# Tuning an antibody against the UPF0102 protein LBMAG16_07290

The target is LBMAG16_07290, a UPF0102 protein from Actinomycetota, or possibly one domain of it. The binder is an antibody Fv.

Target sequence: MARARWAEDLVAKFYEQSGYEIVARNWHCREGELDIVATFSSDAALTIVVIEVKARATTNFGSPFEAVTLAKQKKLRIATRKFLVVNPEVHGEIRFDVVAVLGTQLEVLENAF

Starting design: VH: QVQLVQSGAEVKKPGSSVKVSCKASGGSLSTSVFSWVRQAPGQGLEWMGWILLAFGRTNYAQKFQGRVIITADESSNTAYMELNSLKSEDTAVYYCAKNILIREKEPNRIIRPYLGIWGQGTMVTVSS VL: DIVLTQTPLSLPVSLGDQASISCRSSQSLLQSNGNTNLHWYLQKPGQSPKLLIYKVSNRFSGVPDRFSGSGSGTDFTLKISRVEAEDLGVYFCSQIDESDFITFGAGTKLELK

The two are predicted to dock like this:
């Protein structure tokens, strides 16, 4: 509980200090869950950033940026579409970021998939 | 650009304590990690611990566990290091250092290496 | 604790020489996330250390291209292709492990003959 939620709190603060607005956290539907949803405005265009937080990189198979599985990607895309349906004021281009947290080490892969 | 400014030099007696401050200026600093590193005269660098400013999480080197207390005040962007039960071998320059943000291209990646920016150092002399 | 052993401890040079500094670790620095958090610092006389090379081989902003880092696993090298007067000082390698503990090598003093 504490470690995973703590890591997500760190990521949310990092995006906020980077100029993003956090619009949802731990949003879920039947098909999946969105860890963090943020928006970023540039040149009057809004980008919707769906952020997948990987709080532990204790796998024996390498990088925290190893691909989110195709099955997980599908679930995230479906959940994002449903999020946008129920939040019609949130619209724009969709970007998926993956953030790896190991201890306090934080690495971001923007537009990961 | 972030700058780290530390408190002034101190002269202490054995058995006493010292508290050194490190104030960061510039930028938004809530997710910063502040480390404390010391250097005895003519010797190398020795990491003491770090604190994650916004959450108050700490990590201490085993050698200093029980003697060092690292704290932070997020509202003033200041970290503190208190070293207790001082001995003559604790005579050193005490540095604070902070992680920095590096943006890479291909892939478009952000990394935050520790110890990217250092304060000017604070000399602490422990003598009887 | 991970021990970093630097050699040599003192490296006398003439200006224009090539210089090579070794850092060897007591165990592999390849982390489970695929990163190798081996960094190099230069401490000039009377100054605080400054970041030179991060993650083995990446020059920090403003670092001249005569500096290069290489290595993997347990063996790492910092090279200076043509030593200049501003390069004199003490070079430290450091590592940050998966528990966010930091250790340093003992330092290599680059000095004029």
């Amino acid at each position: 509980m504490a470690r995973a939620r703590w890591a997500e709190d760190l990521v949310a603060k990092f995006y906020e200090q980077s100029g993003y607005e956090i619009v949802a956290r731990n949003w879920h539907c039947r098909e999946g869950e969105l860890d963090i949803v943020a928006t970023f405005s540039s040149d009057a265009a809004l980008t919707i950033v769906v952020i997948e937080v990987k709080a532990r990189a204790t796998t024996n198979f390498g990088s925290p940026f190893e691909a989110v599985t195709l099955a997980k990607q599908k679930k995230l895309r479906i959940a994002t579409r449903k999020f946008l349906v129920v939040n019609p004021e949130v619209h724009g281009e969709i970007r998926f970021d993956v953030v790896a947290v190991l201890g306090t080490q934080l690495e971001v892969l923007e537009n990961a998939f | 650009q972030v700058q780290l400014v530390q408190s002034g030099a101190e002269v202490k007696k054995p058995g006493s304590s010292v508290k050194v401050s490190c104030k960061a200026s510039g930028g938004s600093l809530s997710t910063s990690v502040f480390s404390w590193v010391r250097q005895a005269p003519g010797q190398g660098l020795e990491w003491m611990g770090w604190i994650l400013l916004a959450f108050g999480r700490t990590n201490y080197a085993q050698k200093f566990q029980g003697r060092v207390i690292i704290t932070a005040d997020e509202s003033s962007n200041t970290a503190y290091m208190e070293l207790n039960s001082l001995k003559s071998e604790d005579t050193a320059v005490y540095y604070c250092a902070k992680n920095i943000l590096i943006r890479e291209k291909e892939p478009n990646r952000i990394i935050r290496p520790y110890l990217g920016i250092w304060g000017q150092g604070t000399m602490v002399t422990v003598s009887s | 604790d991970i021990v970093l052993t630097q050699t040599p401890l003192s490296l006398p040079v003439s200006l224009g020489d090539q210089a090579s500094i070794s850092c060897r670790s007591s165990q592999s620095l390849l982390q489970s996330n695929g990163n190798t958090n081996l960094h190099w610092y230069l401490q000039k006389p009377g100054q605080s250390p400054k970041l030179l090379i991060y993650k083995v081989s990446n020059r920090f902003s403003g670092v001249p291209d005569r500096f290069s880092g290489s290595g993997s696993g347990t063996d790492f090298t910092l090279k200076i292709s043509r030593v200049e007067a501003e390069d004199l000082g003490v070079y430290f390698c450091s590592q940050i492990d998966e528990s966010d503990f930091i250790t340093f090598g003992a330092g290599t003093k680059l000095e004029l003959k």

The site combines a helical face, bearing target W6, D9, L10, K13, F14 and Q17, with a stretch of strands and loops from target L102 to E110. Heavy CDR-H1 and CDR-H2 cover the helix, while CDR-H3 and the light chain meet the strands.

Antibody residues are labelled heavy or light, and all others belong to the target. Numbering is sequential along each chain. The structures are computer-generated, and every effect on binding is predicted from them rather than measured.

## 1. Light D100→T

Light D100, in CDR-L3, hydrogen-bonds to target Q105 and to both the side chain and backbone of T104.

With threonine, the modelled interaction gets much weaker, and the starting design stays. The mutant cannot be placed reliably on the target. A small neutral side chain probably cannot sustain the carboxylate's hydrogen-bond network.

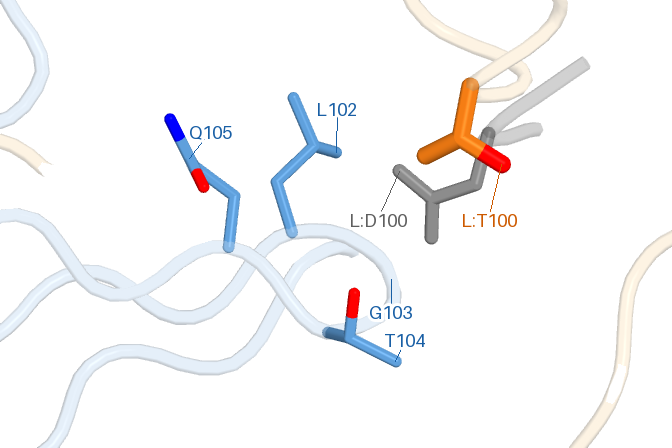
Light D100→T, with the old side chain gray, the new one orange, and target L102, G103, T104 and Q105 blue. In every panel, a dashed line is a polar contact in that particular model; the text goes by what most predictions agree on, which may be fewer bonds.

## 2. Heavy R109→E

Heavy R109, in CDR-H3, rests against target F65.

Predicted affinity is far lower, so the mutation is dropped. No dependable structure emerges, but reversing the charge near acidic target E107 plausibly causes repulsion.

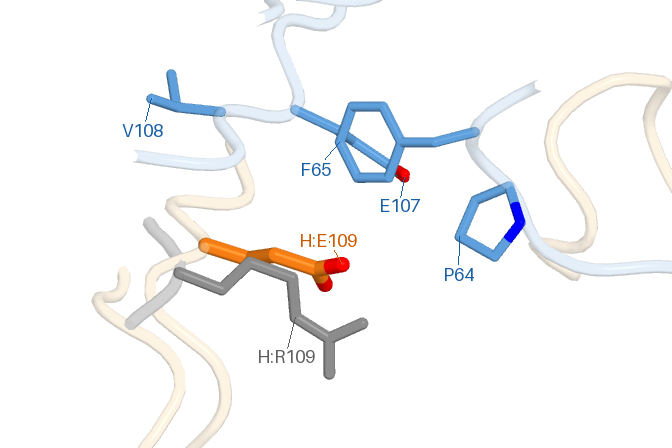
Heavy R109→E beside target P64, F65, E107 and V108.

## 3. Heavy P107→G

Heavy P107, also in CDR-H3, lies against target L109.

Glycine is predicted to boost binding, making this the best design so far. It has no lasting contact itself, but heavy N108 gains a hydrogen bond to the E110 backbone, and heavy R109 now leans on E107 and forms a salt bridge with it. Removing the rigid proline ring may let these neighbours settle against the target.

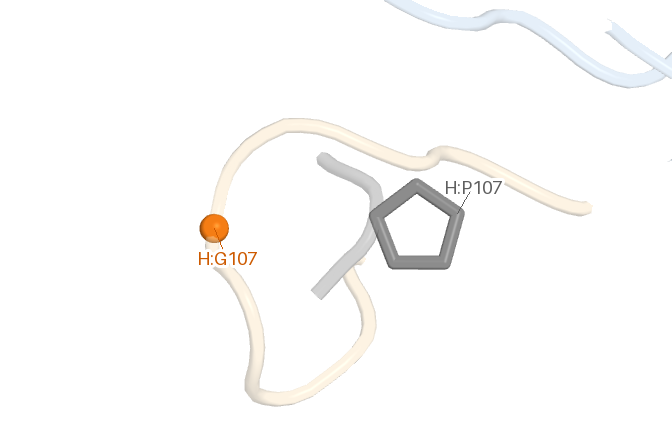
Heavy P107→G, with the old binder laid onto the new pose and no target residue close enough to draw.

## 4. Heavy T31→V and heavy Y114→E

Heavy T31, in CDR-H1, touches target L10, K13, F14 and Q17, hydrogen-bonding to Q17 through both backbone and side chain. Heavy Y114, in CDR-H3, hydrogen-bonds to T104 and contacts Q105.

The modelled interaction gets much stronger, and both mutations are carried forward. Heavy V31 keeps L10, K13, F14 and the backbone bond to Q17, while heavy E114 only grazes Q105. Heavy E74, in the framework, gains a salt bridge with K13, and heavy R109 loses its packing on E107 but retains its salt bridge. Valine may suit the hydrophobic L10 and F14 patch, though neither mutation can be credited alone.

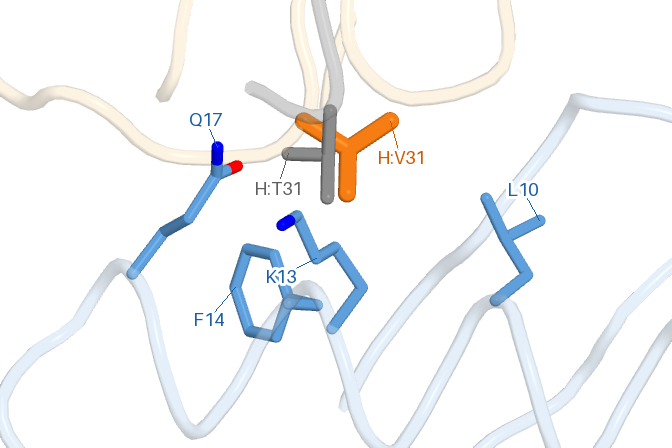
Heavy T31→V among target L10, K13, F14 and Q17.

## 5. Heavy R109→N and light D97→S

Heavy R109 now pairs with target E107, and light D97, in CDR-L3, hydrogen-bonds to Q105 through its backbone.

Together the mutations are predicted to diminish binding sharply, and neither is kept. Heavy N109 merely brushes F65, V108 and L109, and light S97 hardly reaches Q105. Both substitutions of heavy R109 remove its positive charge, suggesting that the charge matters, although the light mutation may share the blame here.

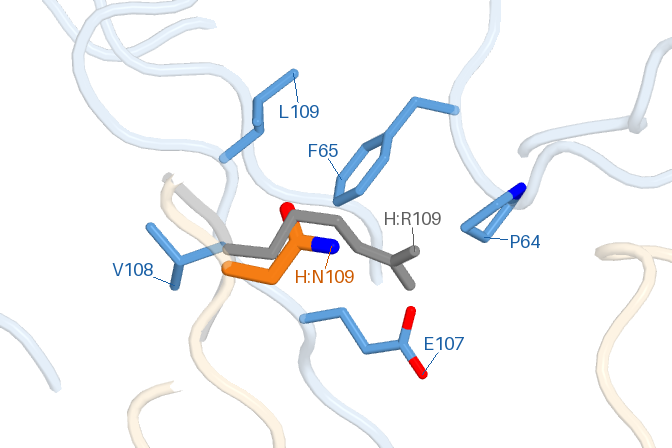
Heavy R109→N near target P64, F65, E107, V108 and L109.

## 6. Heavy L101→F

Heavy L101, in CDR-H3, sits against target F14.

Predicted affinity is lower, so leucine stays. Phenylalanine still contacts F14, and heavy I110 gains contact with F14 while losing it with E110. The salt bridge from heavy E74 to K13 also disappears. The bulkier ring seems to disturb the surrounding fit.

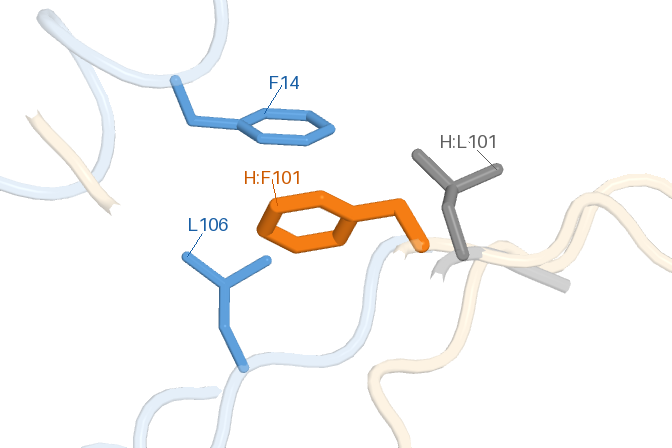
Heavy L101→F next to target F14 and L106.

## 7. Heavy L52→S and light N33→D

Heavy L52, in CDR-H2, contacts target W6 and L10. Light N33, in CDR-L1, currently touches L102.

This mutant's modelled interaction is far weaker, and it is set aside. Heavy S52 makes no consistent contact, while light D33 remains against L102. Light D97 loses its bond to Q105 and light E98 leaves L102, although heavy R112 gains L106. Lost hydrophobic packing is a plausible cause, but the added charge could also unsettle the light chain.

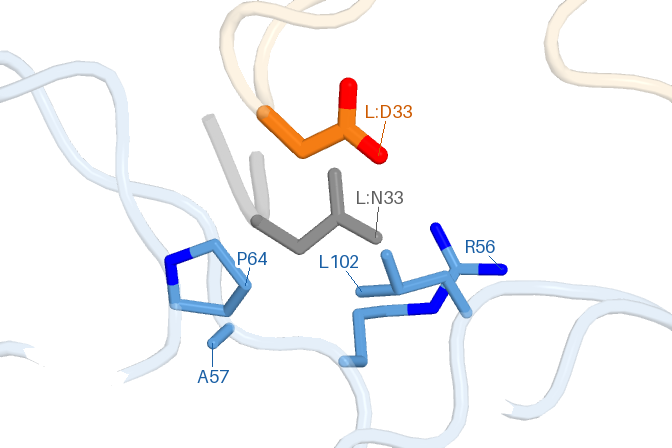
Light N33→D with target R56, A57, P64 and L102.

## 8. Heavy L52→V

Heavy L52, still against target W6 and L10, now changes on its own.

Predicted affinity is higher, and valine joins the best design so far. It touches only W6, so the contacts do not explain the gain. A shorter side chain that remains hydrophobic may simply fit more comfortably.

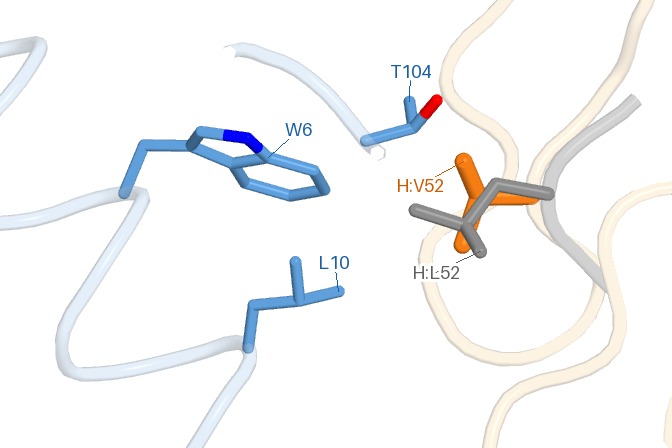
Heavy L52→V beside target W6, L10 and T104.

## 9. Heavy F55→Y

Heavy F55, in CDR-H2, lies across target W6, D9, L10 and K13.

Adding a hydroxyl is predicted to diminish binding greatly, so phenylalanine remains. Tyrosine hydrogen-bonds to the D9 backbone but keeps only the packing against K13. Accommodating the hydroxyl probably pulls the ring from its hydrophobic seat, a cost the new bond does not repay.

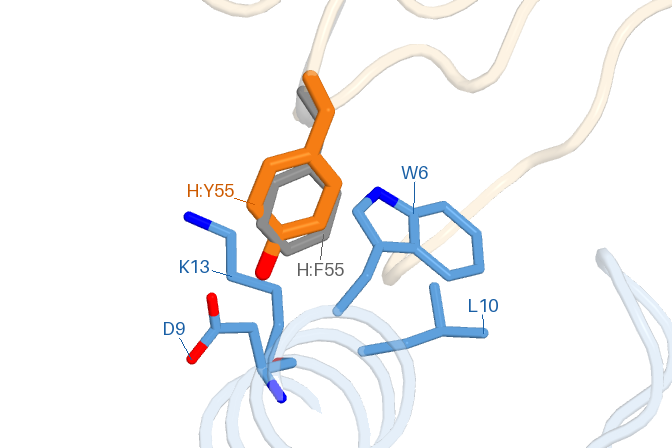
Heavy F55→Y with target W6, D9, L10 and K13.

## 10. Heavy S30→T

In the best design so far, heavy S30 of CDR-H1 touches target F14 and hydrogen-bonds to its backbone and to S18.

Predicted affinity is essentially unchanged, and serine is retained. Threonine gives up both hydrogen bonds and rests against F14 and Q17. The extra packing may roughly offset the lost polar contacts.

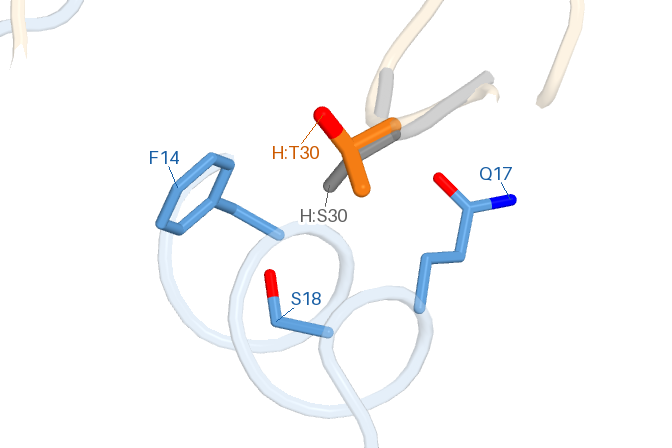
Heavy S30→T near target F14, Q17 and S18.

## 11. Heavy L53→P and heavy A54→G

Within CDR-H2, heavy L53 has no regular contact with the target, while heavy A54 touches K13.

The modelled interaction stays about as strong, and the pair is not adopted. Neither new residue engages the target steadily, and heavy S30 loses its bond to the F14 backbone. These side chains appear to contribute little, though opposing effects could cancel.

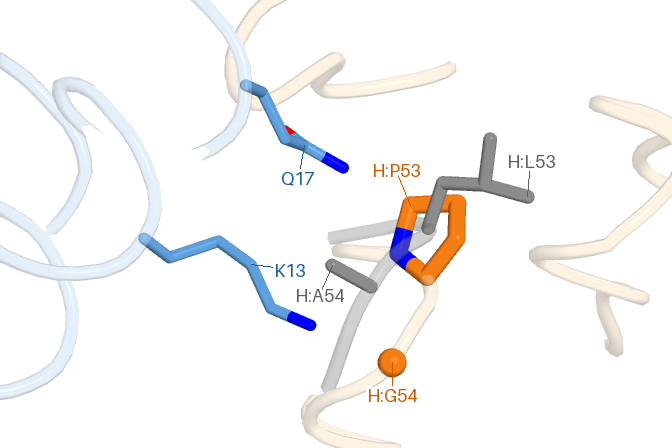
Heavy L53→P and heavy A54→G with target K13 and Q17.

## 12. Heavy V52→P and heavy E114→D

Heavy V52 contacts target W6, and heavy E114 just skims Q105.

Predicted affinity falls steeply, and both mutations are discarded. The complex is too uncertain for its contacts to be read. Proline might distort CDR-H2, or the shorter aspartate might place its charge poorly, and this mutant cannot separate the two.

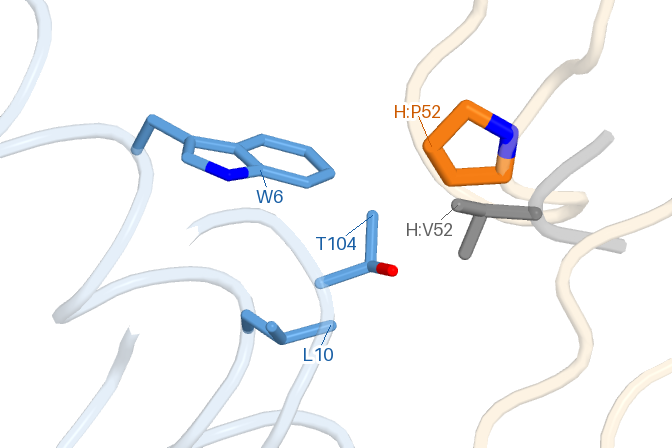
Heavy V52→P near target W6, L10 and T104.

## 13. Heavy S30→Q and heavy R112→F

Heavy S30 touches target F14 and bonds to its backbone and to S18. Heavy R112, in CDR-H3, also meets F14.

The pair is predicted to boost binding and becomes part of the best design so far. Heavy Q30 contacts F14 and Q17 and hydrogen-bonds to S18, while heavy F112 spans F14 and L106. Elsewhere, heavy V31 leaves K13, heavy L101 leaves F14, and heavy E74 loses a hydrogen bond to Q17. Better coverage around F14, from either mutation or both, may outweigh those losses.

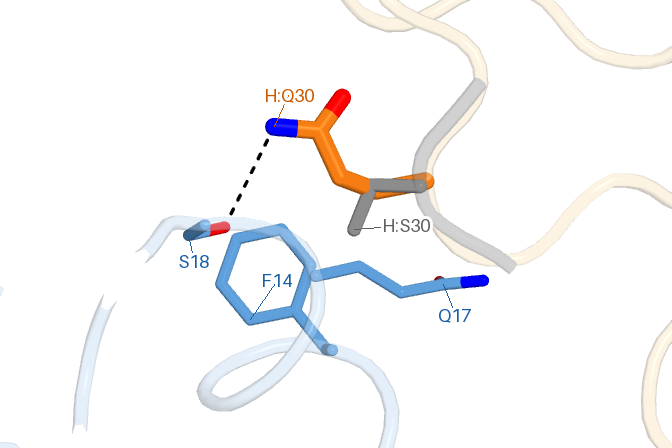
Heavy S30→Q beside target F14, Q17 and S18.

## 14. Heavy F112→R

Heavy F112, lying against target F14 and L106, returns to arginine while heavy Q30 stays.

The modelled interaction gets weaker, so phenylalanine is kept. Arginine touches the same residues and adds a hydrogen bond to the T104 backbone. Heavy Q30 gains packing on S18, heavy V31 regains K13, and heavy E74 trades its K13 salt bridge for a bond to Q17. This reversal isolates a benefit of heavy F112, probably because an uncharged ring better suits the hydrophobic patch.

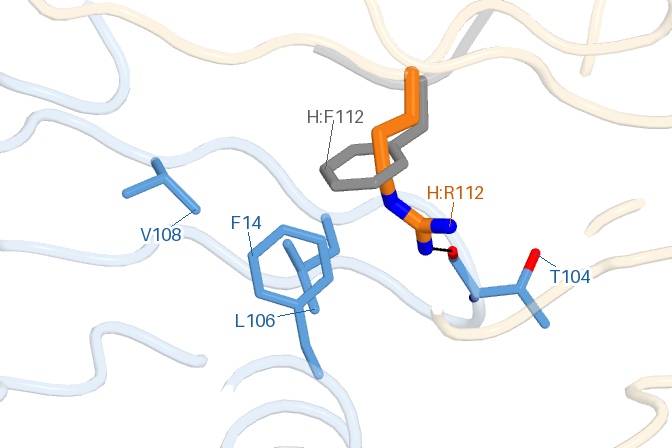
Heavy F112→R among target F14, T104, L106 and V108.

## The final design and what the target wants

The best design overall is mutant 13, carrying heavy S30→Q, heavy T31→V, heavy L52→V, heavy P107→G, heavy R112→F and heavy Y114→E. Its predicted affinity is far higher than the starting design's, and its interface is modelled with confidence.

Final design: VH: QVQLVQSGAEVKKPGSSVKVSCKASGGSLQVSVFSWVRQAPGQGLEWMGWIVLAFGRTNYAQKFQGRVIITADESSNTAYMELNSLKSEDTAVYYCAKNILIREKEGNRIIFPELGIWGQGTMVTVSS VL: DIVLTQTPLSLPVSLGDQASISCRSSQSLLQSNGNTNLHWYLQKPGQSPKLLIYKVSNRFSGVPDRFSGSGSGTDFTLKISRVEAEDLGVYFCSQIDESDFITFGAGTKLELK

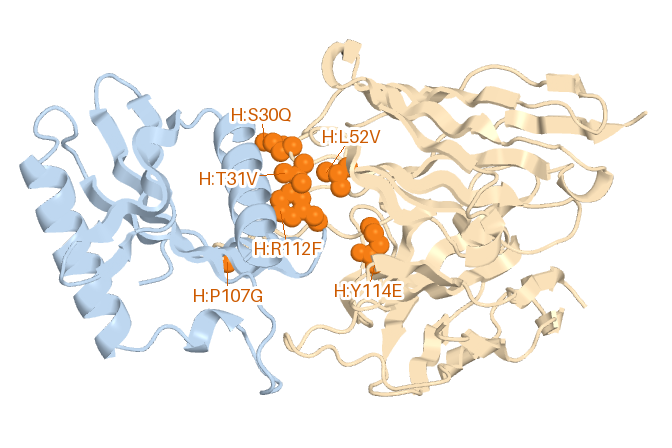
The whole final complex, with the target pale blue, the binder pale orange, and side chains that differ from the start as orange spheres.

On the helical face, the predictions favor hydrophobic side chains of well-matched size: heavy F55 across target W6, D9, L10 and K13, compact heavy V52 at W6, and heavy F112 between F14 and L106. Heavy V31 and heavy E114 are supported only as a pair. Heavy position 30 accepts several neutral polar residues, with no separate benefit established for glutamine.

Along the strands, they favor flexible heavy G107, backbone pairing of heavy N108 with E110 and heavy I110 with V108, and positive charges at heavy R103 and heavy R109, facing E110 and E107 respectively. Light D100 supplies the preferred carboxylate for T104 and Q105.

The predictions argue against removing the charge at light D100 or heavy R109, adding a hydroxyl to heavy F55, or enlarging heavy L101 to phenylalanine. Serine and proline at heavy position 52 also warrant caution, although each appears only alongside another mutation.